Researcher: A lone tryptophan sits in a loop at the binding site of our target, a response regulator receiver domain-containing protein from Albimonas. The binder is a nanobody, numbered sequentially along its chain rather than by an antibody scheme.

The target sequence is: MTPIPLIALVDDDAPFLRAMESLMRALGWRAEGFSSAEGFLGSTARTEAACIVSDVQMPGMGGMELMRRLAAEGGGAPVILVTARTEARLDEEARAGGALCLLRKPVEPQALIDCVSRALDAA

The starting nanobody is: QVQLVETGGGLVQAGGSLRLSCAASGRTISGHFMAWFRQAPGTEREFVALISSSGSPTYADSVKGRFVISRDNDKNMAYLQMNSLKSEDTAIYYCGALLLSGSGDSGFVLDEVYWGQGTQVTVSS

Predicted structure:
Amino acid sequence: MTPIPLIALVDDDAPFLRAMESLMRALGWRAEGFSSAEGFLGSTARTEAACIVSDVQMPGMGGMELMRRLAAEGGGAPVILVTARTEARLDEEARAGGALCLLRKPVEPQALIDCVSRALDAA
Amino acid sequence: QVQLVETGGGLVQAGGSLRLSCAASGRTISGHFMAWFRQAPGTEREFVALISSSGSPTYADSVKGRFVISRDNDKNMAYLQMNSLKSEDTAIYYCGALLLSGSGDSGFVLDEVYWGQGTQVTVSS
Repeated sequence: MTPIPLIALVDDDAPFLRAMESLMRALGWRAEGFSSAEGFLGSTARTEAACIVSDVQMPGMGGMELMRRLAAEGGGAPVILVTARTEARLDEEARAGGALCLLRKPVEPQALIDCVSRALDAA
Repeated sequence: QVQLVETGGGLVQAGGSLRLSCAASGRTISGHFMAWFRQAPGTEREFVALISSSGSPTYADSVKGRFVISRDNDKNMAYLQMNSLKSEDTAIYYCGALLLSGSGDSGFVLDEVYWGQGTQVTVSS
């Protein structure tokens, strides 16, 4: 039997983190939220997650740095980045760093769902 | 609030087709995301397909190219056309409705979730 994929969600905005968790669970996936990149890296989700959704700008380690660390480990799960920042260069930086998607806040639910579905298809 | 009833399940030979219908009552579903899930004996519930309130579909990889989700807001219905059916498609199929509202800060909240009772689909050789 194929296990239900785990979606890791990393964002210091607690209400939004809970909204994303609820949506992923409603779609039949497992979800685990982390308020920091450090919390995620210290958890079993680091190796278990089939997909990682991370805010770019967080206190401490940001999502770009998180993505770089996961890539250095050799073949982590696909990463979806989320940001309130508007600088156009972030699209290229995210792509160059290996992100599957870069989504701008306020996040459209369909866009998040599409990106997560693509991440799970690549697994 | 919202009640969902699935119909159209049954026994079908491998390679055949079925069309599932999901009838909503109590409230219009034009603002909801509509979804189909399935669950086979001894397994966890599995996402199959979703269609946004604006009509944009998303599919699980296992059904992509074989299943088509659609909606008819005037009739308060969602549908799942299942083609090229395989034995691994045998399951109880559930319809779901999700109301997602925008948040001004980061994106959205999930306000409402409803599920139907399910309809059996059995694919035999």

Modeller: Every structure and outcome here is a model prediction, and experiments might show something different.

Researcher: The first swap is D111E, at a CDR3 aspartate with no lasting target contact. Should this candidate be considered a downgrade from the start?

Modeller: No, it is a predicted upgrade and becomes the incumbent, our best design so far. The glutamate finds no steady partner either, so the contacts don't explain the gain.

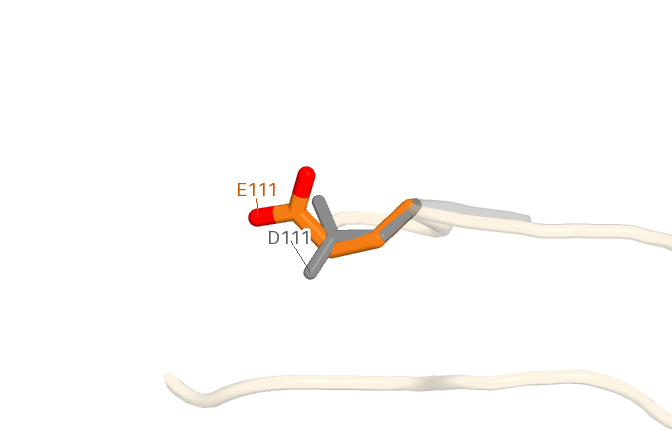
D111E has no target residue near enough to draw; close-ups show old side chains in gray, new ones in orange and target residues in blue. Here and below, any dashes link polar atoms that lie close in one sampled model; the text follows the consensus of the predictions, so the two can differ.

Researcher: L50 in CDR2 rests against target I113, while G107 in CDR3 grazes target F16, P106 and V107. Does L50M with G107T weaken the interaction?

Modeller: Yes, the modelled interaction is far weaker, and the incumbent stays. No reliable pose emerges, so the new contacts are unknown. Threonine may crowd a spot where glycine fits, but either swap could be responsible.

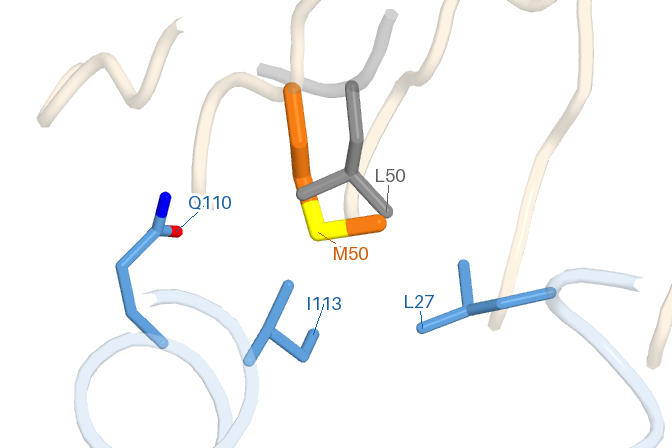
L50M is shown with target L27, Q110 and I113.

Researcher: F33 in CDR1 lies against target P109, Q110 and I113, and G102 in CDR3 has no steady contact. Assess whether F33Y with G102P damages binding.

Modeller: It doesn't; predicted binding improves, and both swaps carry forward. Y33 keeps the ring's contacts and adds a hydrogen bond to the backbone of target Q110. P102 has no steady partner but might stiffen its loop, so neither swap can claim the gain alone.

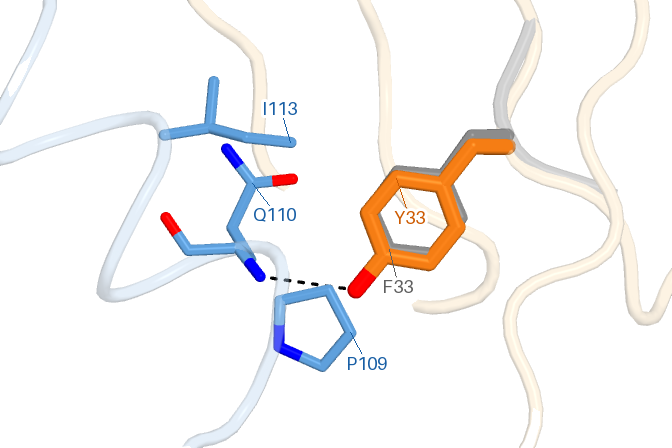
F33Y is shown with target P109, Q110 and I113.

Researcher: In CDR3, D105 brushes target K105 and P106, while F108 nestles among target F16, A19, M20, L23, V107, P109 and L112. Is D105G with F108L a downgrade?

Modeller: Yes, a large predicted downgrade, so neither is kept. The pose is too uncertain to read. Leucine may underfill that hydrophobic pocket, and glycine may loosen the loop.

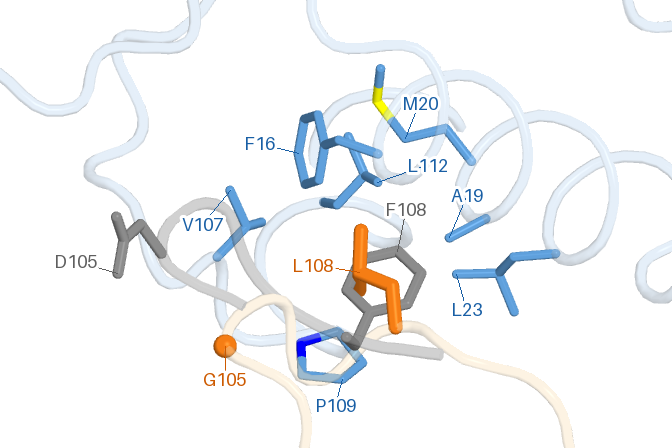
F108L and D105G are shown with target residues including F16, M20, L23 and L112.

Researcher: Does Y33T weaken the interaction? The tyrosine covers target P109, Q110 and I113 and bonds to the Q110 backbone.

Modeller: Yes, it weakens the computed interaction, and Y33 stays. Threonine makes no lasting contact, and binder T58 comes off target I113, although binder S56 gains a backbone hydrogen bond to target Q110. Threonine is probably too short to reach the helix as the ring does.

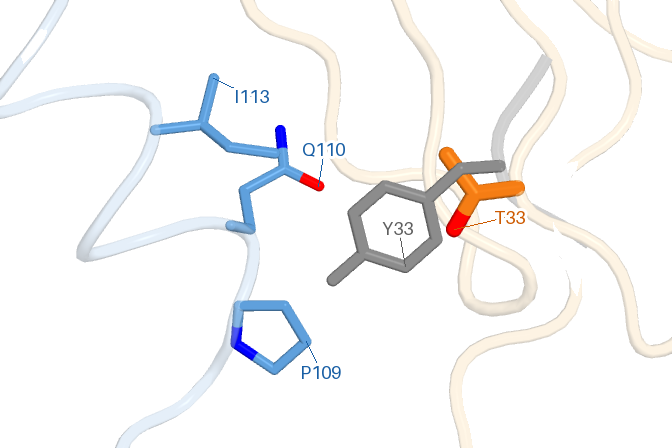
Y33T is shown with target P109, Q110 and I113.

Researcher: Y33L replaces that same tyrosine, and L50R replaces the leucine on target I113. Assess whether the pair damages binding.

Modeller: It does; predicted binding suffers badly, and the incumbent holds. L33 only skims target Q110 and I113. R50 still meets target I113, adding a salt bridge to D114 and a hydrogen bond to S117. Elsewhere, binder L98 and V113 gain contacts, but binder F47 leaves target L27, and binder S56 and T58 lose contacts with target Q110. The new bonds apparently cannot repay the lost ring and the rearranged interface.

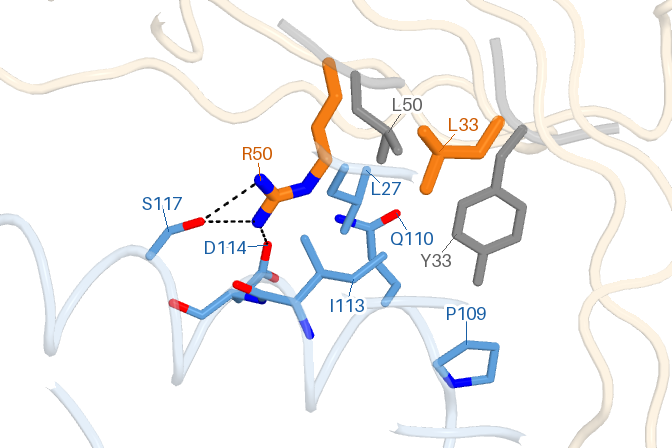
L50R and Y33L are shown with target residues including Q110, I113, D114 and S117.

Researcher: S52 in CDR2 lightly touches target Q110. Should S52G count as a downgrade?

Modeller: No, it is modelled as essentially a lateral move, and is not adopted. The glycine backbone hydrogen-bonds to target Q110, while binder Y33 loses its contact with target I113. The two effects may cancel.

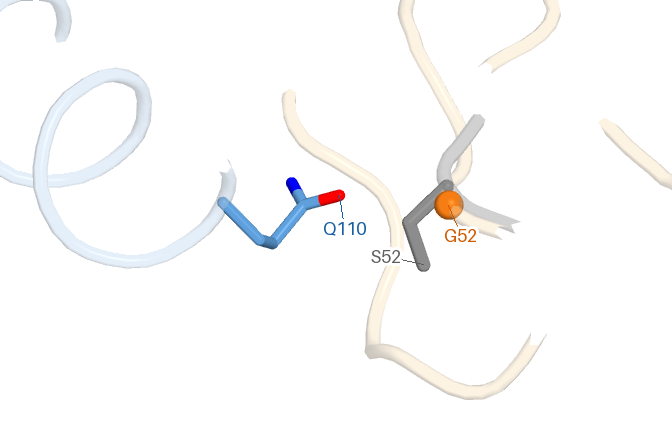
S52G is shown with target Q110.

Researcher: Does D105E, at the aspartate that grazes target K105 and P106, weaken the interaction?

Modeller: No, the predicted interaction is essentially unaffected, and D105 stays. Glutamate makes the same glancing contacts with the same charge, which probably explains the tie.

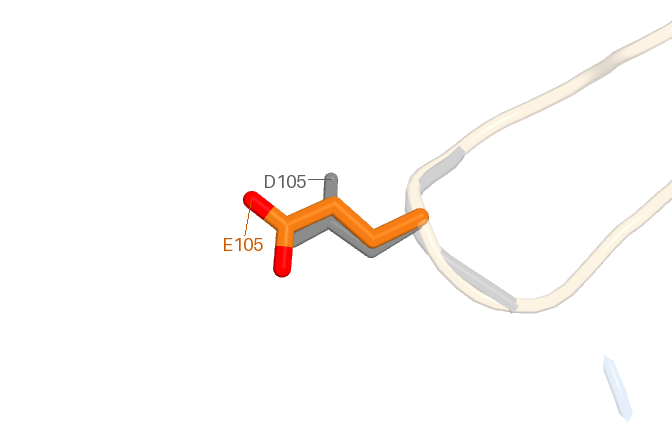
D105E is shown with no target residue close enough to draw.

Researcher: In CDR2, L50 sits on target I113, and the backbone of Y59 hydrogen-bonds to target S117. Assess whether L50V with Y59T damages binding.

Modeller: It doesn't; computed binding improves, making this candidate the incumbent. V50 keeps the contact with target I113, T59 only brushes target S117, and binder S106 loses a hydrogen bond to target K105. Smaller side chains might let CDR2 settle better, but the contacts don't account for the gain.

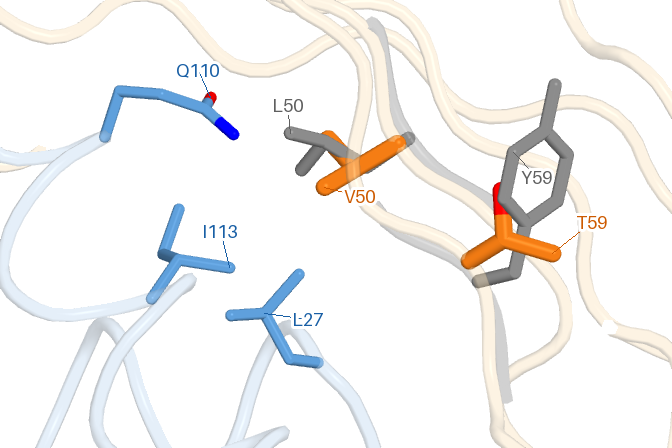
L50V and Y59T are shown with target L27, Q110 and I113.

Researcher: Binder Y33 lies on target P109, Q110 and I113. S106 in CDR3 hydrogen-bonds to target D13, touches F16 and K105, and pairs backbones with V107. Is Y33W with S106Q a downgrade?

Modeller: Yes, a predicted downgrade, and both are dropped. W33 covers the same residues without tyrosine's hydrogen bond. Q106 keeps the backbone pairing but bonds to target K105 instead of D13. Binder V50 and S52 also lose their packing on target I113 and Q110, respectively. Extra bulk at either position may nudge the binder out of place.

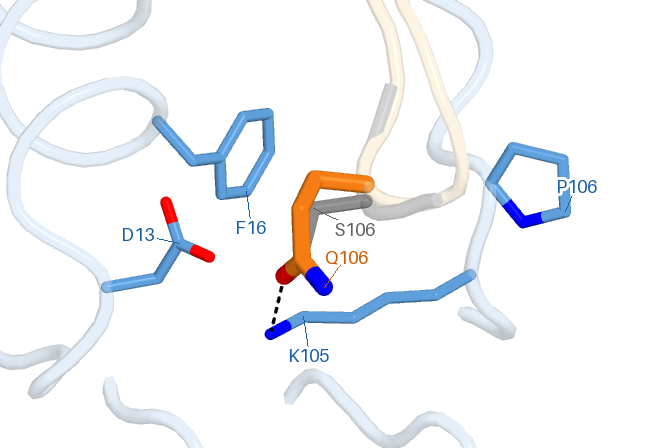
S106Q is shown with target D13, F16, K105 and P106.

Researcher: Binder G107 skims target F16, P106 and V107, and its neighbour F108 fills the hydrophobic pocket. Does G107T with F108I weaken the interaction?

Modeller: Yes, the prediction is much weaker, so the incumbent remains. T107 hydrogen-bonds to the backbone of target V107, but I108 misses target L112. Binder S106 loses its bond to target D13 and its contact with F16, and binder V50 leaves target I113. Adjacent beta-branched residues may distort the loop while filling the pocket less deeply.

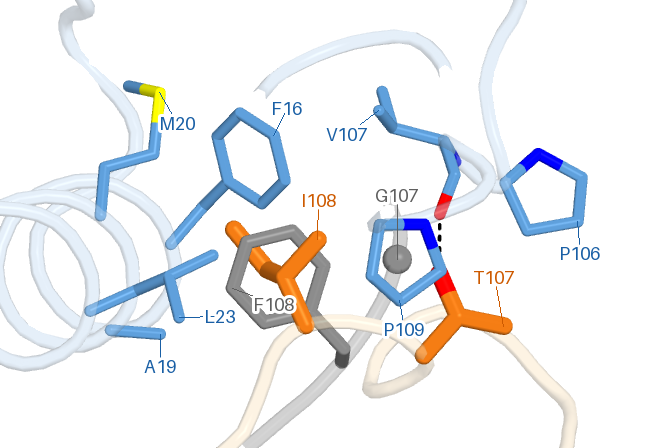
F108I and G107T are shown with target residues including F16, M20, L23 and V107.

Researcher: Binder V50 rests on target I113, and binder D105 grazes target K105 and P106. Assess whether V50Y with D105H damages binding.

Modeller: It does; modelled binding suffers greatly, and neither is retained. Y50 meets target Q110 and I113, hydrogen-bonding to the Q110 backbone and to D114, while H105 stays peripheral. Binder S52 trades packing on target Q110 for a hydrogen bond, and framework residues T43 and F47 lose target M1 and L27, respectively. The large ring may lever the framework away, though losing the aspartate's charge could also matter.

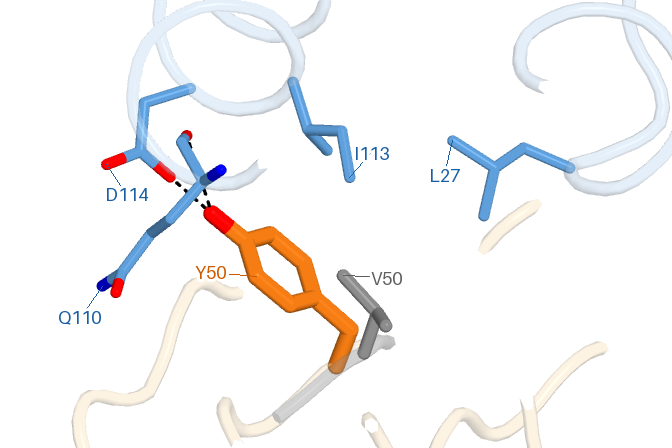
V50Y is shown with target L27, Q110, I113 and D114.

Researcher: Binder T59 brushes target S117, while binder S106 engages target D13, F16, K105 and V107. Should T59I with S106G be considered a downgrade?

Modeller: No, the prediction is roughly level, and the incumbent stays. I59 still only brushes target S117, and binder V50 loses target I113. G106 keeps just the backbone bond to target V107. That suggests serine's side chain is dispensable, unless the other swap compensates.

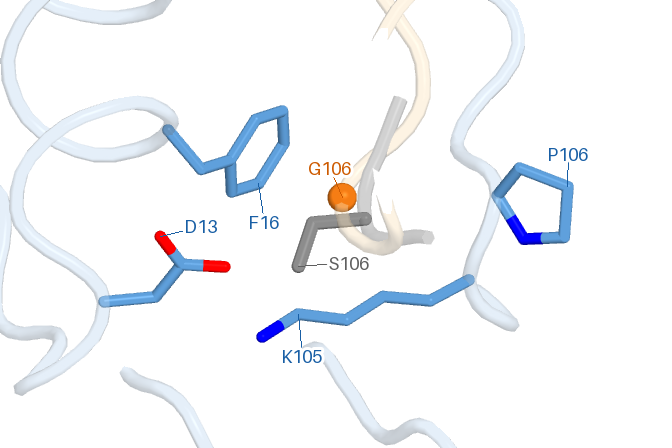
S106G is shown with target D13, F16, K105 and P106.

Researcher: Does D105E with F108W weaken the interaction? The aspartate skims target K105 and P106, and the phenylalanine occupies the pocket between target F16 and L112.

Modeller: Yes, the computed interaction weakens, and the candidate is set aside. E105 has no steady contact. W108 keeps most pocket contacts and hydrogen-bonds to the backbone of target V107, but binder S106 loses both its pairing with that backbone and its contact with target F16. Since D105E alone is about neutral on an earlier incumbent, tryptophan's bulk is the likelier cause.

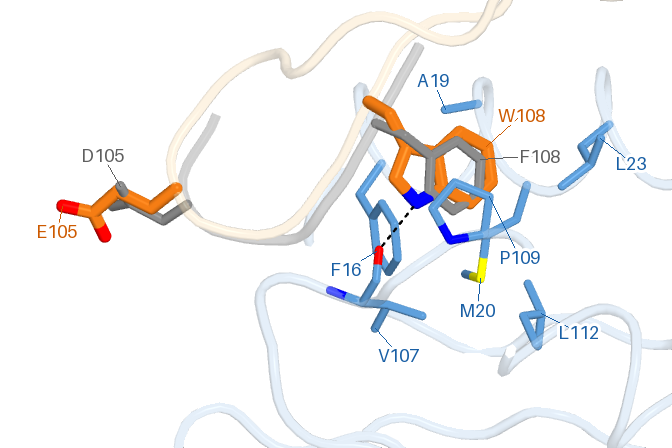
F108W and D105E are shown with target residues including F16, L23, V107 and L112.

Researcher: Binder S52 now rests against target Q110, and binder S106 still meets target D13, F16, K105 and V107. Assess whether S52F with S106Q damages binding.

Modeller: It does; predicted binding suffers, and both serines stay. F52 hardly reaches target Q110, and binder V50 loses target I113. Q106 again keeps the backbone pairing and shifts its hydrogen bond from target D13 to K105. Both candidates with this glutamine fare worse, so it may fit poorly, but it never appears alone.

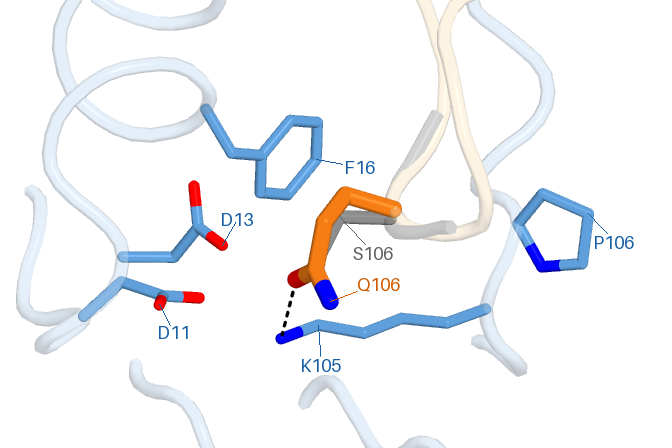
S106Q is shown with target D11, D13, F16, K105 and P106.

Researcher: Which design is best overall?

Modeller: The one carrying F33Y, L50V, Y59T, G102P and D111E. It is predicted to bind far better than the start, with a confidently modelled interface.

Its sequence is: QVQLVETGGGLVQAGGSLRLSCAASGRTISGHYMAWFRQAPGTEREFVAVISSSGSPTTADSVKGRFVISRDNDKNMAYLQMNSLKSEDTAIYYCGALLLSPSGDSGFVLEEVYWGQGTQVTVSS

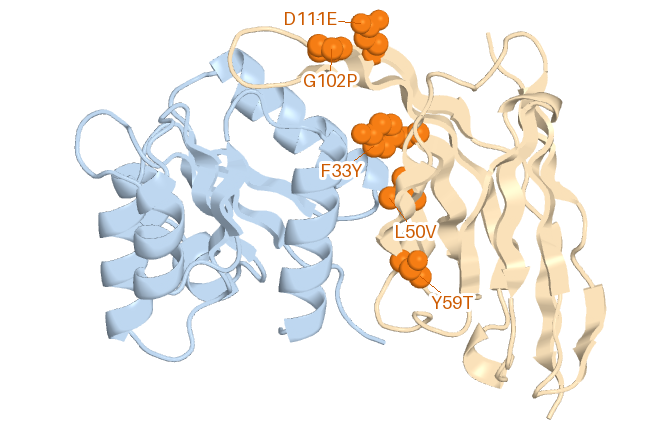
The final complex shows the target in pale blue and the binder in pale orange, with side chains that differ from the start as orange spheres.

Researcher: What does this target want from a binder?

Modeller: In CDR3, the predictions favor phenylalanine at 108, filling the pocket around target F16, M20, L23 and L112. Beside it they favor glycine at 107 and a small residue at 106 that pairs backbones with target V107. Against the target helix bearing P109, Q110 and I113, they favor tyrosine at binder position 33, for its ring and hydrogen bond, and a compact aliphatic residue at 50.

Around that core, binder T58 hydrogen-bonds to target Q110 and D114, framework F37 and F47 cover target L27, with F47 also on the target's tryptophan, W29, and binder K64 forms a salt bridge with target D121.

The predictions disfavor losing the ring at 33, resizing 108, placing threonine at 107, or putting long or bulky residues at 50, though most of that evidence comes from paired swaps. They give little reason to add a polar bond at the cost of existing hydrophobic packing.